A tyrosine on one of the target's helices marked one end of the binding site, where the binder's first two helices both came to rest against its ring. The target was an SKP1-like protein from Dioscorea zingiberensis, and the binder a helical minibinder of 63 residues.

Target sequence: MVGVKKKMVTLVSSDGVEFVVEKRVAEQSLFIKNALNEGGVEEKVMIPIPKVTSDTLSSVLEYCEKHASATEFQENEIEEWDKEYIEKADLDLLYYLLQASYSMSIMGLMELGAKKVASLIRGKSPQEIRELFNIKNDFTPEQEEEIRREMQWNYE

Starting binder: MIEALLRIMDIFLSEAEPESPEEAYYILSLAPKLLEEEDSEESEEVVELIKNKAKEVVKKMRQ

Predicted complex (target, then binder):
Amino acid sequence: MVGVKKKMVTLVSSDGVEFVVEKRVAEQSLFIKNALNEGGVEEKVMIPIPKVTSDTLSSVLEYCEKHASATEFQENEIEEWDKEYIEKADLDLLYYLLQASYSMSIMGLMELGAKKVASLIRGKSPQEIRELFNIKNDFTPEQEEEIRREMQWNYE
Amino acid sequence: MIEALLRIMDIFLSEAEPESPEEAYYILSLAPKLLEEEDSEESEEVVELIKNKAKEVVKKMRQ
């Protein structure tokens, strides 16, 4: 009988930590899925994940493992899992998860993170939001004024 | 990249429910800032996208 083998891939975080995971888990990332389709089919694959630290990548892979098995769960069970998953992330992790899911093309995680960010900013002033996320690349006063002028024309 | 930004902006609008044009503009501008690593974003294209989306939201608020 020809055996069915689990295909494994090694992901390497930006701080050099190796994560050995099943290919089906890694392929929750479209970035990884595309990389694997272009590579060879038989050999151990090592994929560097730039700009994603091991702490962040560990959390990303937790999401990917759950969602790789999603057909084994009811839709509302997955939704409740996602809610608990994102609620336990502190603000720093949430910020990094959003960036990682975007760069790794994990749309479900990106949307989950975006929904959490939206809930945190709801009802807050721009200054409160800047302080919450420690945003460094804010618009200059000149950029804000230019855009404000354009928006005022559309009011009228 | 642009498709992901548009999706995040739609989520921000639907979930944060801004109550003023200034709030709408700022939360839409937040998406590229949270994803931005350096000045590698396509600032002119992204800024124009934000302006267009904000104009649509402002028109709806005035109705």

Every structure and binding outcome here was a prediction, with no experimental measurement behind it. Each mutant was compared with the baseline, the best design up to that point. Below, residues numbered above 63 belong to the target, and the rest to the binder unless stated otherwise.

In the starting model, helix 1 ran from Tyr102 past Met110 and Ala114 to Ile121. Helix 2 reached from Pro126 and Phe139 back to Leu98, and helix 3 lay near Glu150 and Met151.

## Mutant 1: positions 8, 36 and 62

Introducing I8W, E36R and R62K lowered the predicted affinity. Trp8 kept isoleucine's contacts with Met110 and Ala114 and reached Leu98, which Leu35 lost. Arg36 hydrogen-bonded to Gln99 and Asn137, and Lys62 engaged the target's C-terminus. Despite these additions, Glu15 left Lys115 and Ala16 left Ala118, so the large indole may have displaced helix 1.

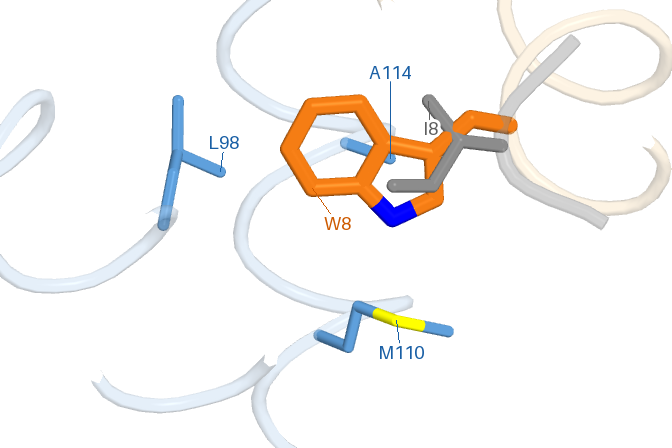
I8W beside Leu98, Met110 and Ala114, with the old side chain gray, the new one orange and target residues blue. Throughout, dashed lines are the polar contacts of just the one model drawn; only those that persist from model to model count as bonds in the text.

## Mutant 2: positions 16 and 33

In terms of predicted binding, A16L with K33R was neither a gain nor a loss. Leu16 added Arg122 to alanine's contacts with Ala118 and Ile121. Arg33 retained lysine's salt bridge to Asp138 and added one to Glu144, but approached the positive Arg130, so attraction and repulsion may have cancelled.

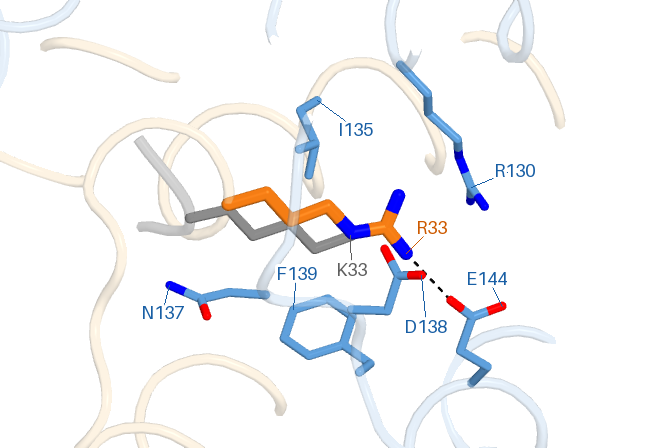
K33R near Arg130, Ile135, Asp138 and Glu144.

## Mutant 3: positions 15, 16 and 62

E15Q, A16V and R62Y together were computed to be neutral for binding. Gln15 held Ala118 but lost Lys115, while Val16 met the same residues as alanine. Position 62 had no stable partner as either arginine or tyrosine.

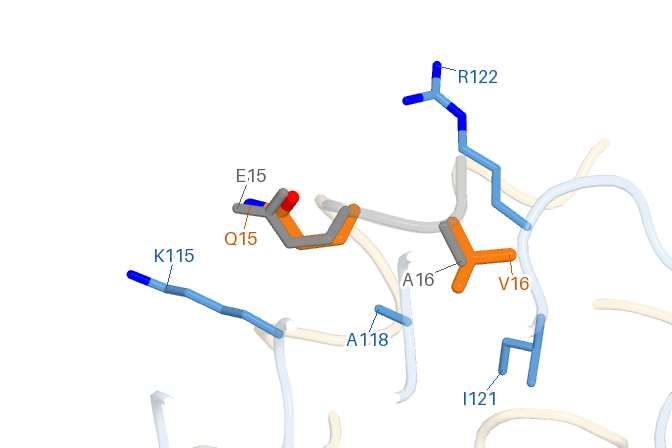
A16V and E15Q beside Lys115, Ala118, Ile121 and Arg122.

## Mutant 4: positions 12 and 25

Introducing F12W and Y25V weakened the modelled binding. Trp12 kept phenylalanine's contacts with Ala114 and Val117, reached Ala118 and hydrogen-bonded to the Ala114 backbone. Val25 touched only Met151, where tyrosine had also covered Phe139 and Ile147. Either the lost aromatic surface or crowding by tryptophan could have been responsible.

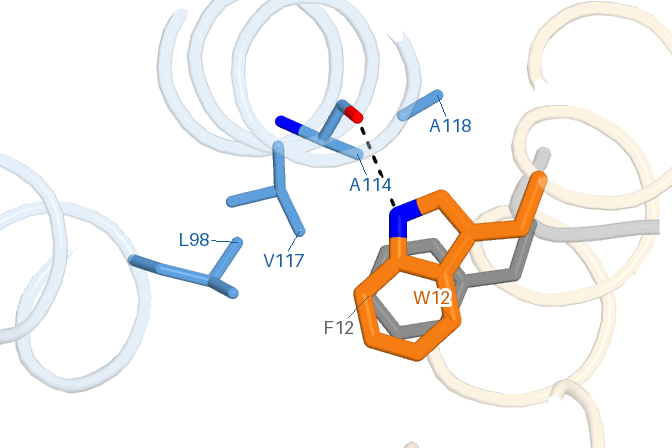
F12W among Leu98, Ala114, Val117 and Ala118.

## Mutant 5: positions 7 and 8

For predicted binding, R7Q with I8R was a large step backward, and no reliable complex emerged. Arg7 had formed a salt bridge with Glu111, and Ile8 had lain against Met110 and Ala114. Burying a charge on that nonpolar patch was the likelier problem, since arginine is costly to strip of water.

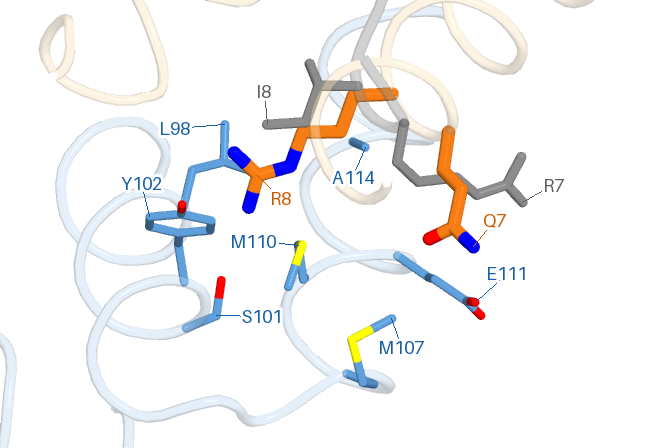
I8R and R7Q near Tyr102, Met110, Glu111 and Ala114.

## Mutant 6: positions 11, 35 and 55

I11N, L35K and K55T were predicted to be strongly unfavorable, leaving the binder's placement uncertain. Ile11 had rested on Glu111, Ala114 and Lys115, and Leu35 on Leu98 and Tyr102, whereas Lys55 only grazed Asn154. Making two hydrophobic interface residues polar probably did most of the damage.

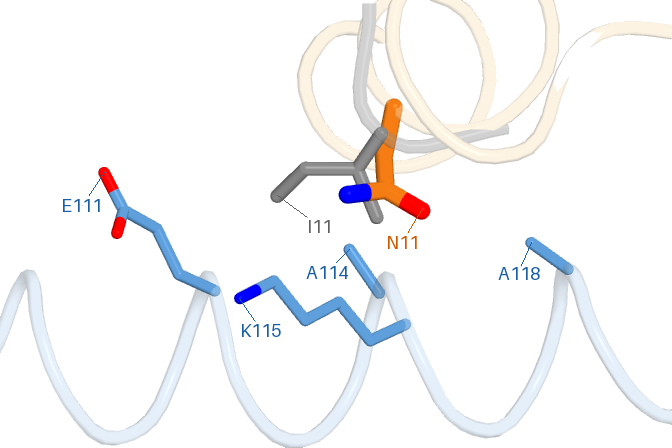
I11N beside Glu111, Ala114, Lys115 and Ala118.

## Mutant 7: positions 4 and 26

Introducing A4I and Y26D reduced the expected affinity. Ile4 met Tyr102 and Met110 just as alanine had. Asp26 kept Pro126 but lost tyrosine's contacts with Ile129 and Arg130. A short carboxylate seemed a poor filler for this largely nonpolar pocket, even with an arginine nearby.

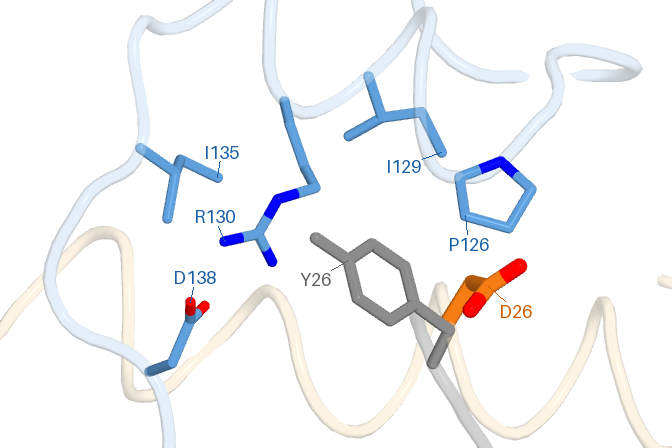
Y26D near Pro126, Ile129 and Arg130.

## Mutant 8: positions 17 and 27

In binding terms, E17F with I27Y was a major predicted setback, with no trustworthy docked arrangement. Glu17 had paired with Arg122 from a loop, and Ile27 had touched Ile121. Phenylalanine could not form that salt bridge, and tyrosine may have been too large for position 27.

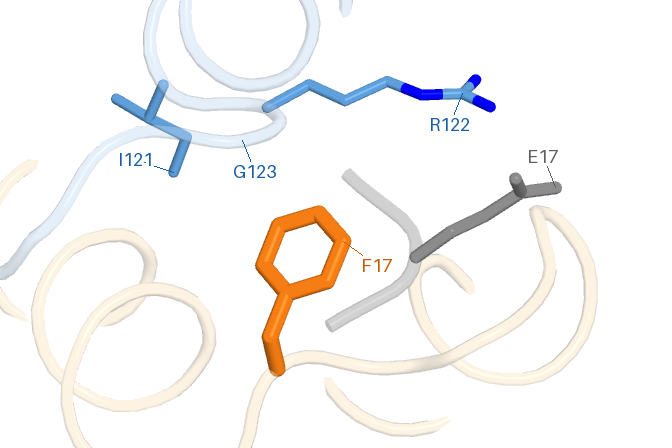
E17F overlaid on the baseline's pose, near Ile121, Arg122 and Gly123.

## Mutant 9: positions 7 and 29

R7N and S29A were neutral for modelled binding. Asn7 replaced the salt bridge to Glu111 with a hydrogen bond and gave up Met110. Ala29 settled against Phe139, which serine had only brushed. A positive charge at position 7 thus appeared dispensable, which supported the suspicion of Arg8 in mutant 5.

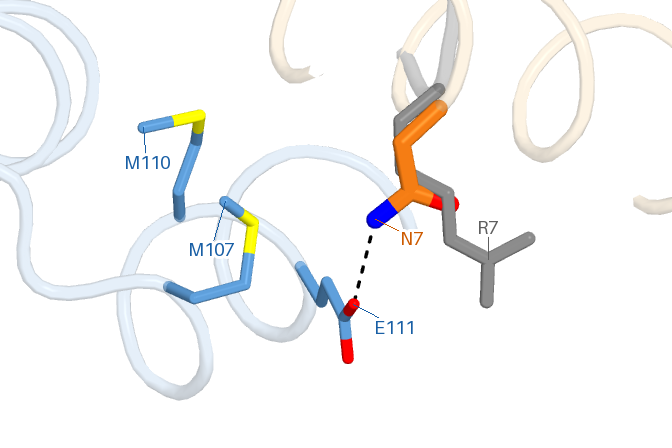
R7N beside Met107, Met110 and Glu111.

## Mutant 10: positions 12 and 35

Introducing F12I and L35S lowered the computed affinity. Ile12 still contacted Ala114 and Val117, as phenylalanine had. Ser35, however, lost Leu98 and hardly reached Tyr102. As with Lys35, the outcome suggested a need for a hydrophobic side chain there, though Ile12 may have contributed.

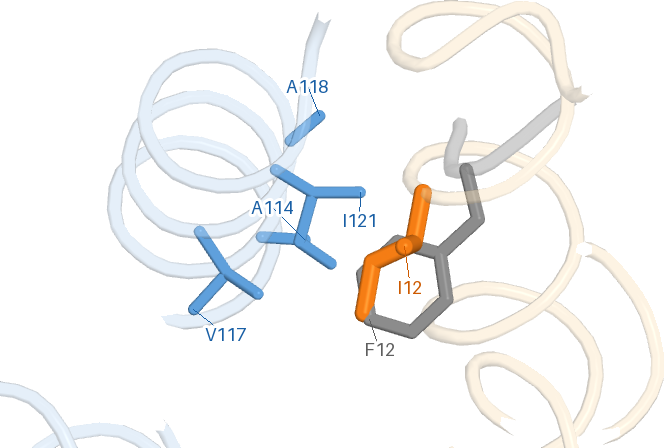
F12I among Ala114, Val117, Ala118 and Ile121.

## Mutant 11: positions 8 and 36

For predicted binding, I8L with E36W was level with the baseline. Leu8 kept Ala114 but lost Met110. Where glutamate had only skimmed Gln99, Trp36 formed a backbone hydrogen bond to it, and also leaned on and hydrogen-bonded to Tyr102. Leu34 and Leu35 both lost contacts, perhaps offsetting that gain.

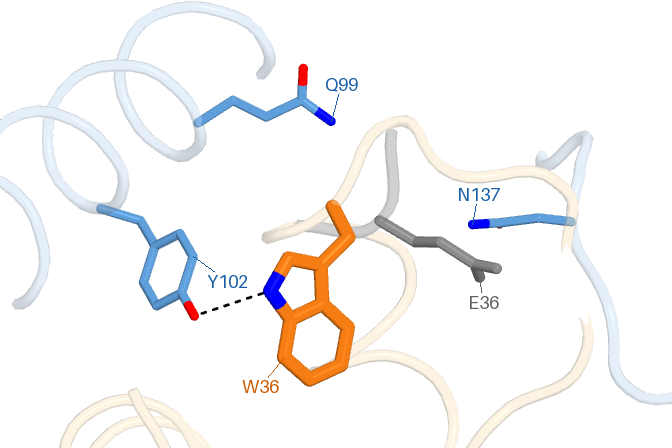
E36W near Gln99, Tyr102 and Asn137.

## Mutant 12: positions 26 and 51

Y26L and K51R were predicted to be favorable for binding, and both were carried into a new baseline. Leu26 retained tyrosine's contacts with Pro126, Ile129 and Arg130, while Leu30 gained Phe133 and Leu34 gained Val117. Arg51 lost lysine's salt bridge to Glu150 and made only glancing contact. The smaller leucine may have let helix 2 seat better, but neither change was tested alone.

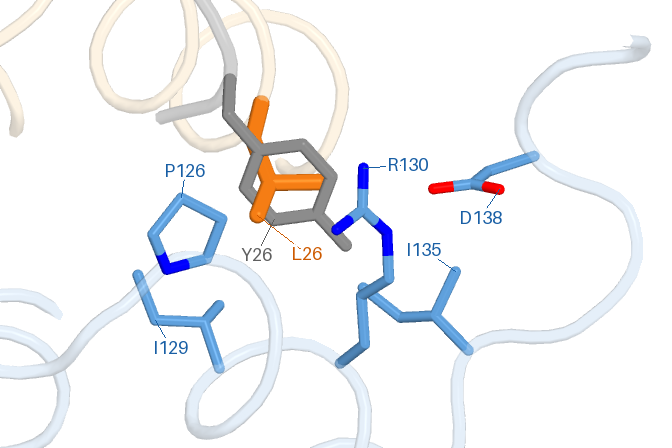
Y26L among Pro126, Ile129, Arg130 and Ile135.

## Mutant 13: positions 8, 29 and 36

Introducing I8V, S29N and E36F raised the predicted affinity, and all three joined the baseline. Val8 covered Met110 and Ala114 with less bulk than isoleucine. Asn29 hydrogen-bonded to Gln143, whereas serine had merely grazed Phe139. Phe36 preserved the backbone hydrogen bond to Gln99 that Glu36 made in the previous baseline, and added a ring against Tyr102. Each change was plausibly useful, and the credit could not be divided.

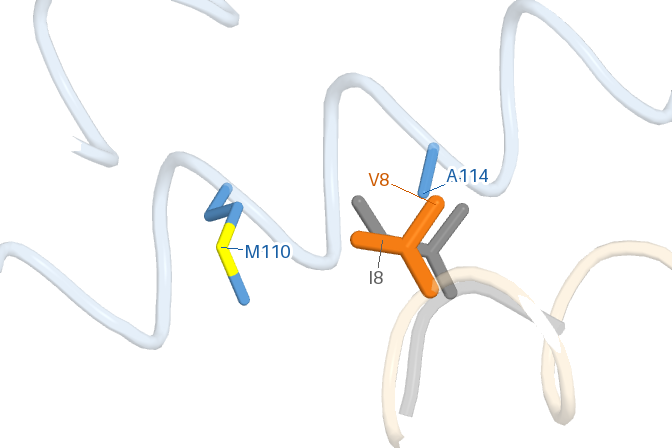
I8V against Met110 and Ala114.

## Mutant 14: positions 29 and 33

In terms of modelled binding, N29L with K33H was a step backward. Leu29 traded the hydrogen bond to Gln143 for contact with Phe139. His33 met Ile135 and hydrogen-bonded to Asp138, whereas Lys33 had by now been only loosely engaged. Glu22 also lost a salt bridge to Arg130, so the cost may have lain in the forfeited polar interactions.

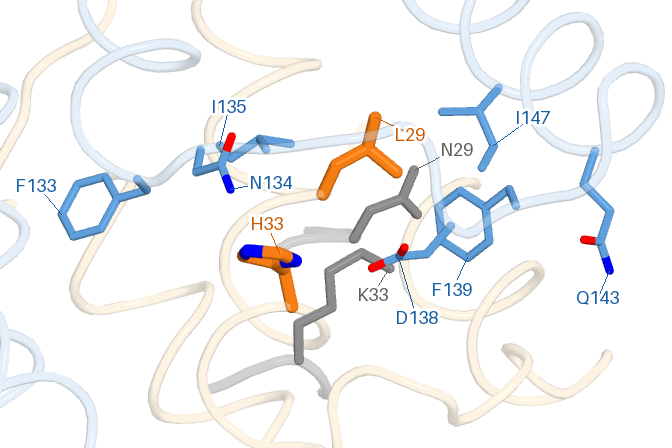
K33H and N29L near Ile135, Asp138, Phe139 and Gln143.

## Mutant 15: positions 16, 33 and 42

A16L, K33R and E42N were expected to be neutral for binding. Leu16 again added Arg122, whose salt bridge passed from Glu17 to Glu15. Arg33 reached Ile135, and position 42 made no lasting contact before or after. The result echoed mutant 2, suggesting that position 16 tolerated extra bulk without profiting from it.

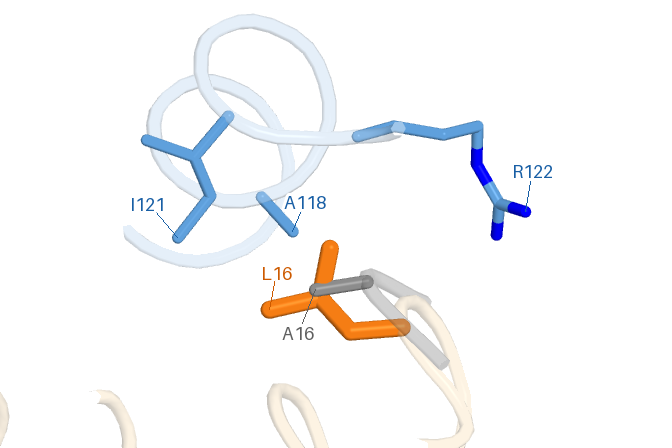
A16L beside Ala118, Ile121 and Arg122.

## Mutant 16: positions 20, 26 and 34

Introducing S20F, L26R and L34D sharply lowered the predicted affinity and left no dependable binding mode. Ser20 had been marginal, at the edge of Pro126. Leu26 had nestled among Pro126, Ile129, Arg130, Ile135 and Phe139, and Leu34 against Tyr95, Leu98 and Val117. Charges in both hydrophobic pockets were the probable cause, with Arg26 also facing the like charge of Arg130.

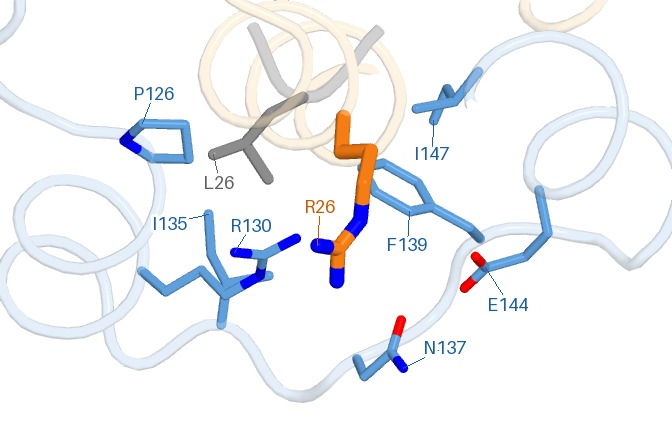
L26R overlaid on the baseline's pose, near Pro126, Arg130, Ile135 and Phe139.

## Mutant 17: positions 20 and 51

For computed binding, S20W with R51K fell far behind the baseline, and the complex could not be modelled with confidence. The binder's Arg51 now paired with Glu142, but lysine there had been compatible with a docked starting design. Suspicion therefore fell on the bulky tryptophan in the loop near Pro126, although the baseline's contacts did not settle the matter.

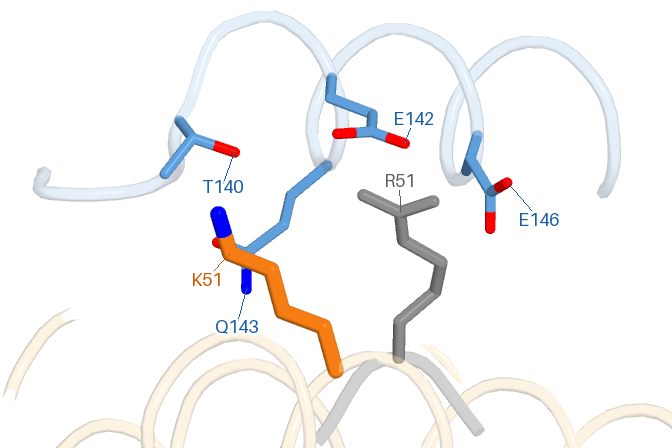
R51K overlaid on the baseline's pose, near Glu142, Gln143 and Glu146.

## Mutant 18: positions 1, 15 and 51

M1F, E15L and R51H were strongly unfavorable for predicted binding. Phe1 touched Tyr102 as methionine had. Leu15 kept Ala118 and the backbone hydrogen bond to Arg122, and added Lys115. His51 lay against Glu146 and lost the salt bridge to Glu142. That loss may have mattered, but the contacts did not explain so large a drop.

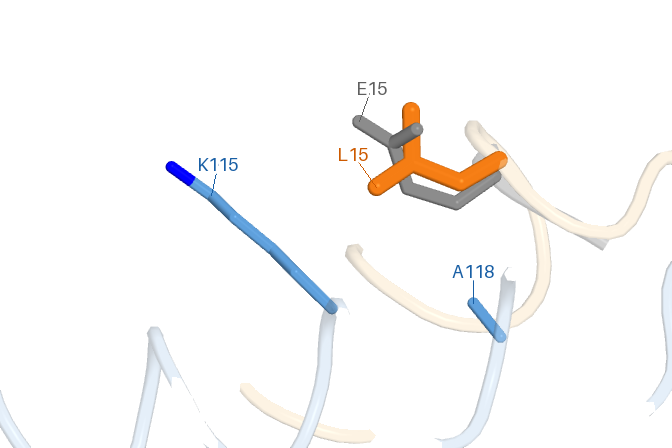
E15L beside Lys115 and Ala118.

## Mutant 19: positions 7 and 50

Introducing R7T and I50L decreased the modelled affinity. Thr7 still touched Glu111 but formed no salt bridge, nor the hydrogen bond seen with Asn7. Leu50 lost isoleucine's faint contact with Gln143. The missing polar link to Glu111 was a possible cause, as was threonine's weak preference for helices.

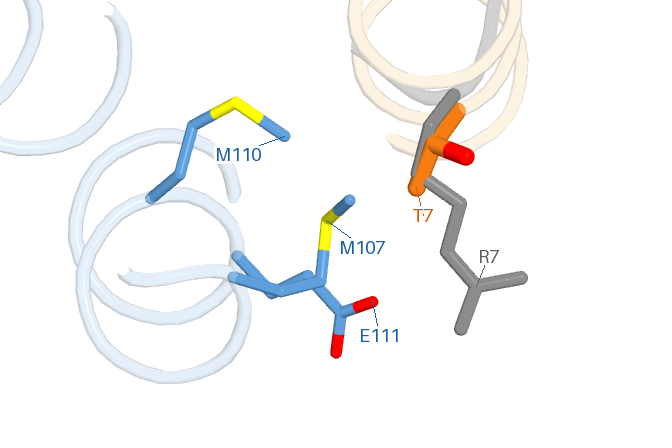
R7T near Met107, Met110 and Glu111.

## The final design and its site

The best design overall was mutant 13, carrying I8V, Y26L, S29N, E36F and K51R. It was predicted to bind far better than the starting design, with a confidently modelled interface.

Final binder: MIEALLRVMDIFLSEAEPESPEEAYLILNLAPKLLFEEDSEESEEVVELIRNKAKEVVKKMRQ

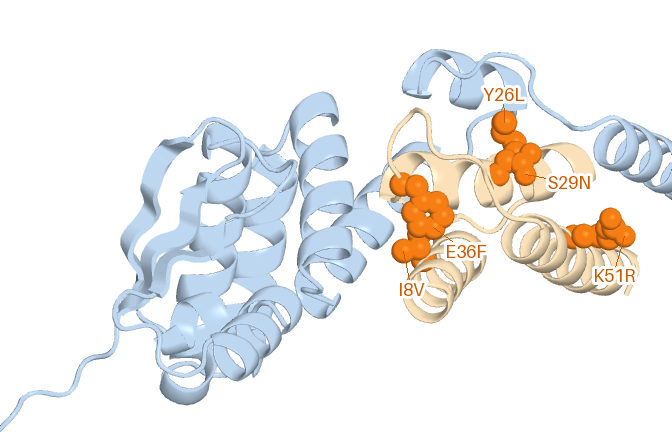
The final complex, with the target pale blue, the binder pale orange and side chains that differ from the start as orange spheres.

Since changes always came in groups, the lessons for single positions remained inferences. The predictions favored a hydrophobic core of well-fitted side chains. On helix 1, this meant a compact Val8 against Met110 and Ala114, with Ile11 alongside and Phe12 reaching Val117. On helix 2, it meant Leu26 in the pocket by Pro126 and Ile129, Tyr25 over Phe139 and Ile147, and Leu34 and Leu35 around Leu98. An aromatic Phe36 completed the cover of Tyr102.

Around that core, the models favored polar partners: arginine or asparagine at position 7 for Glu111, an acid near Arg122, Asn29 for Gln143, and Arg51 for Glu142. Position 16 accepted alanine, valine or leucine, and position 33 lysine or arginine.

The predictions argued against charged or small polar residues at positions 8, 11, 26, 34 and 35, and more tentatively against large rings at 8, 20 and 27. Above all, they favored keeping the target's nonpolar patches covered by side chains no bulkier than the space allowed.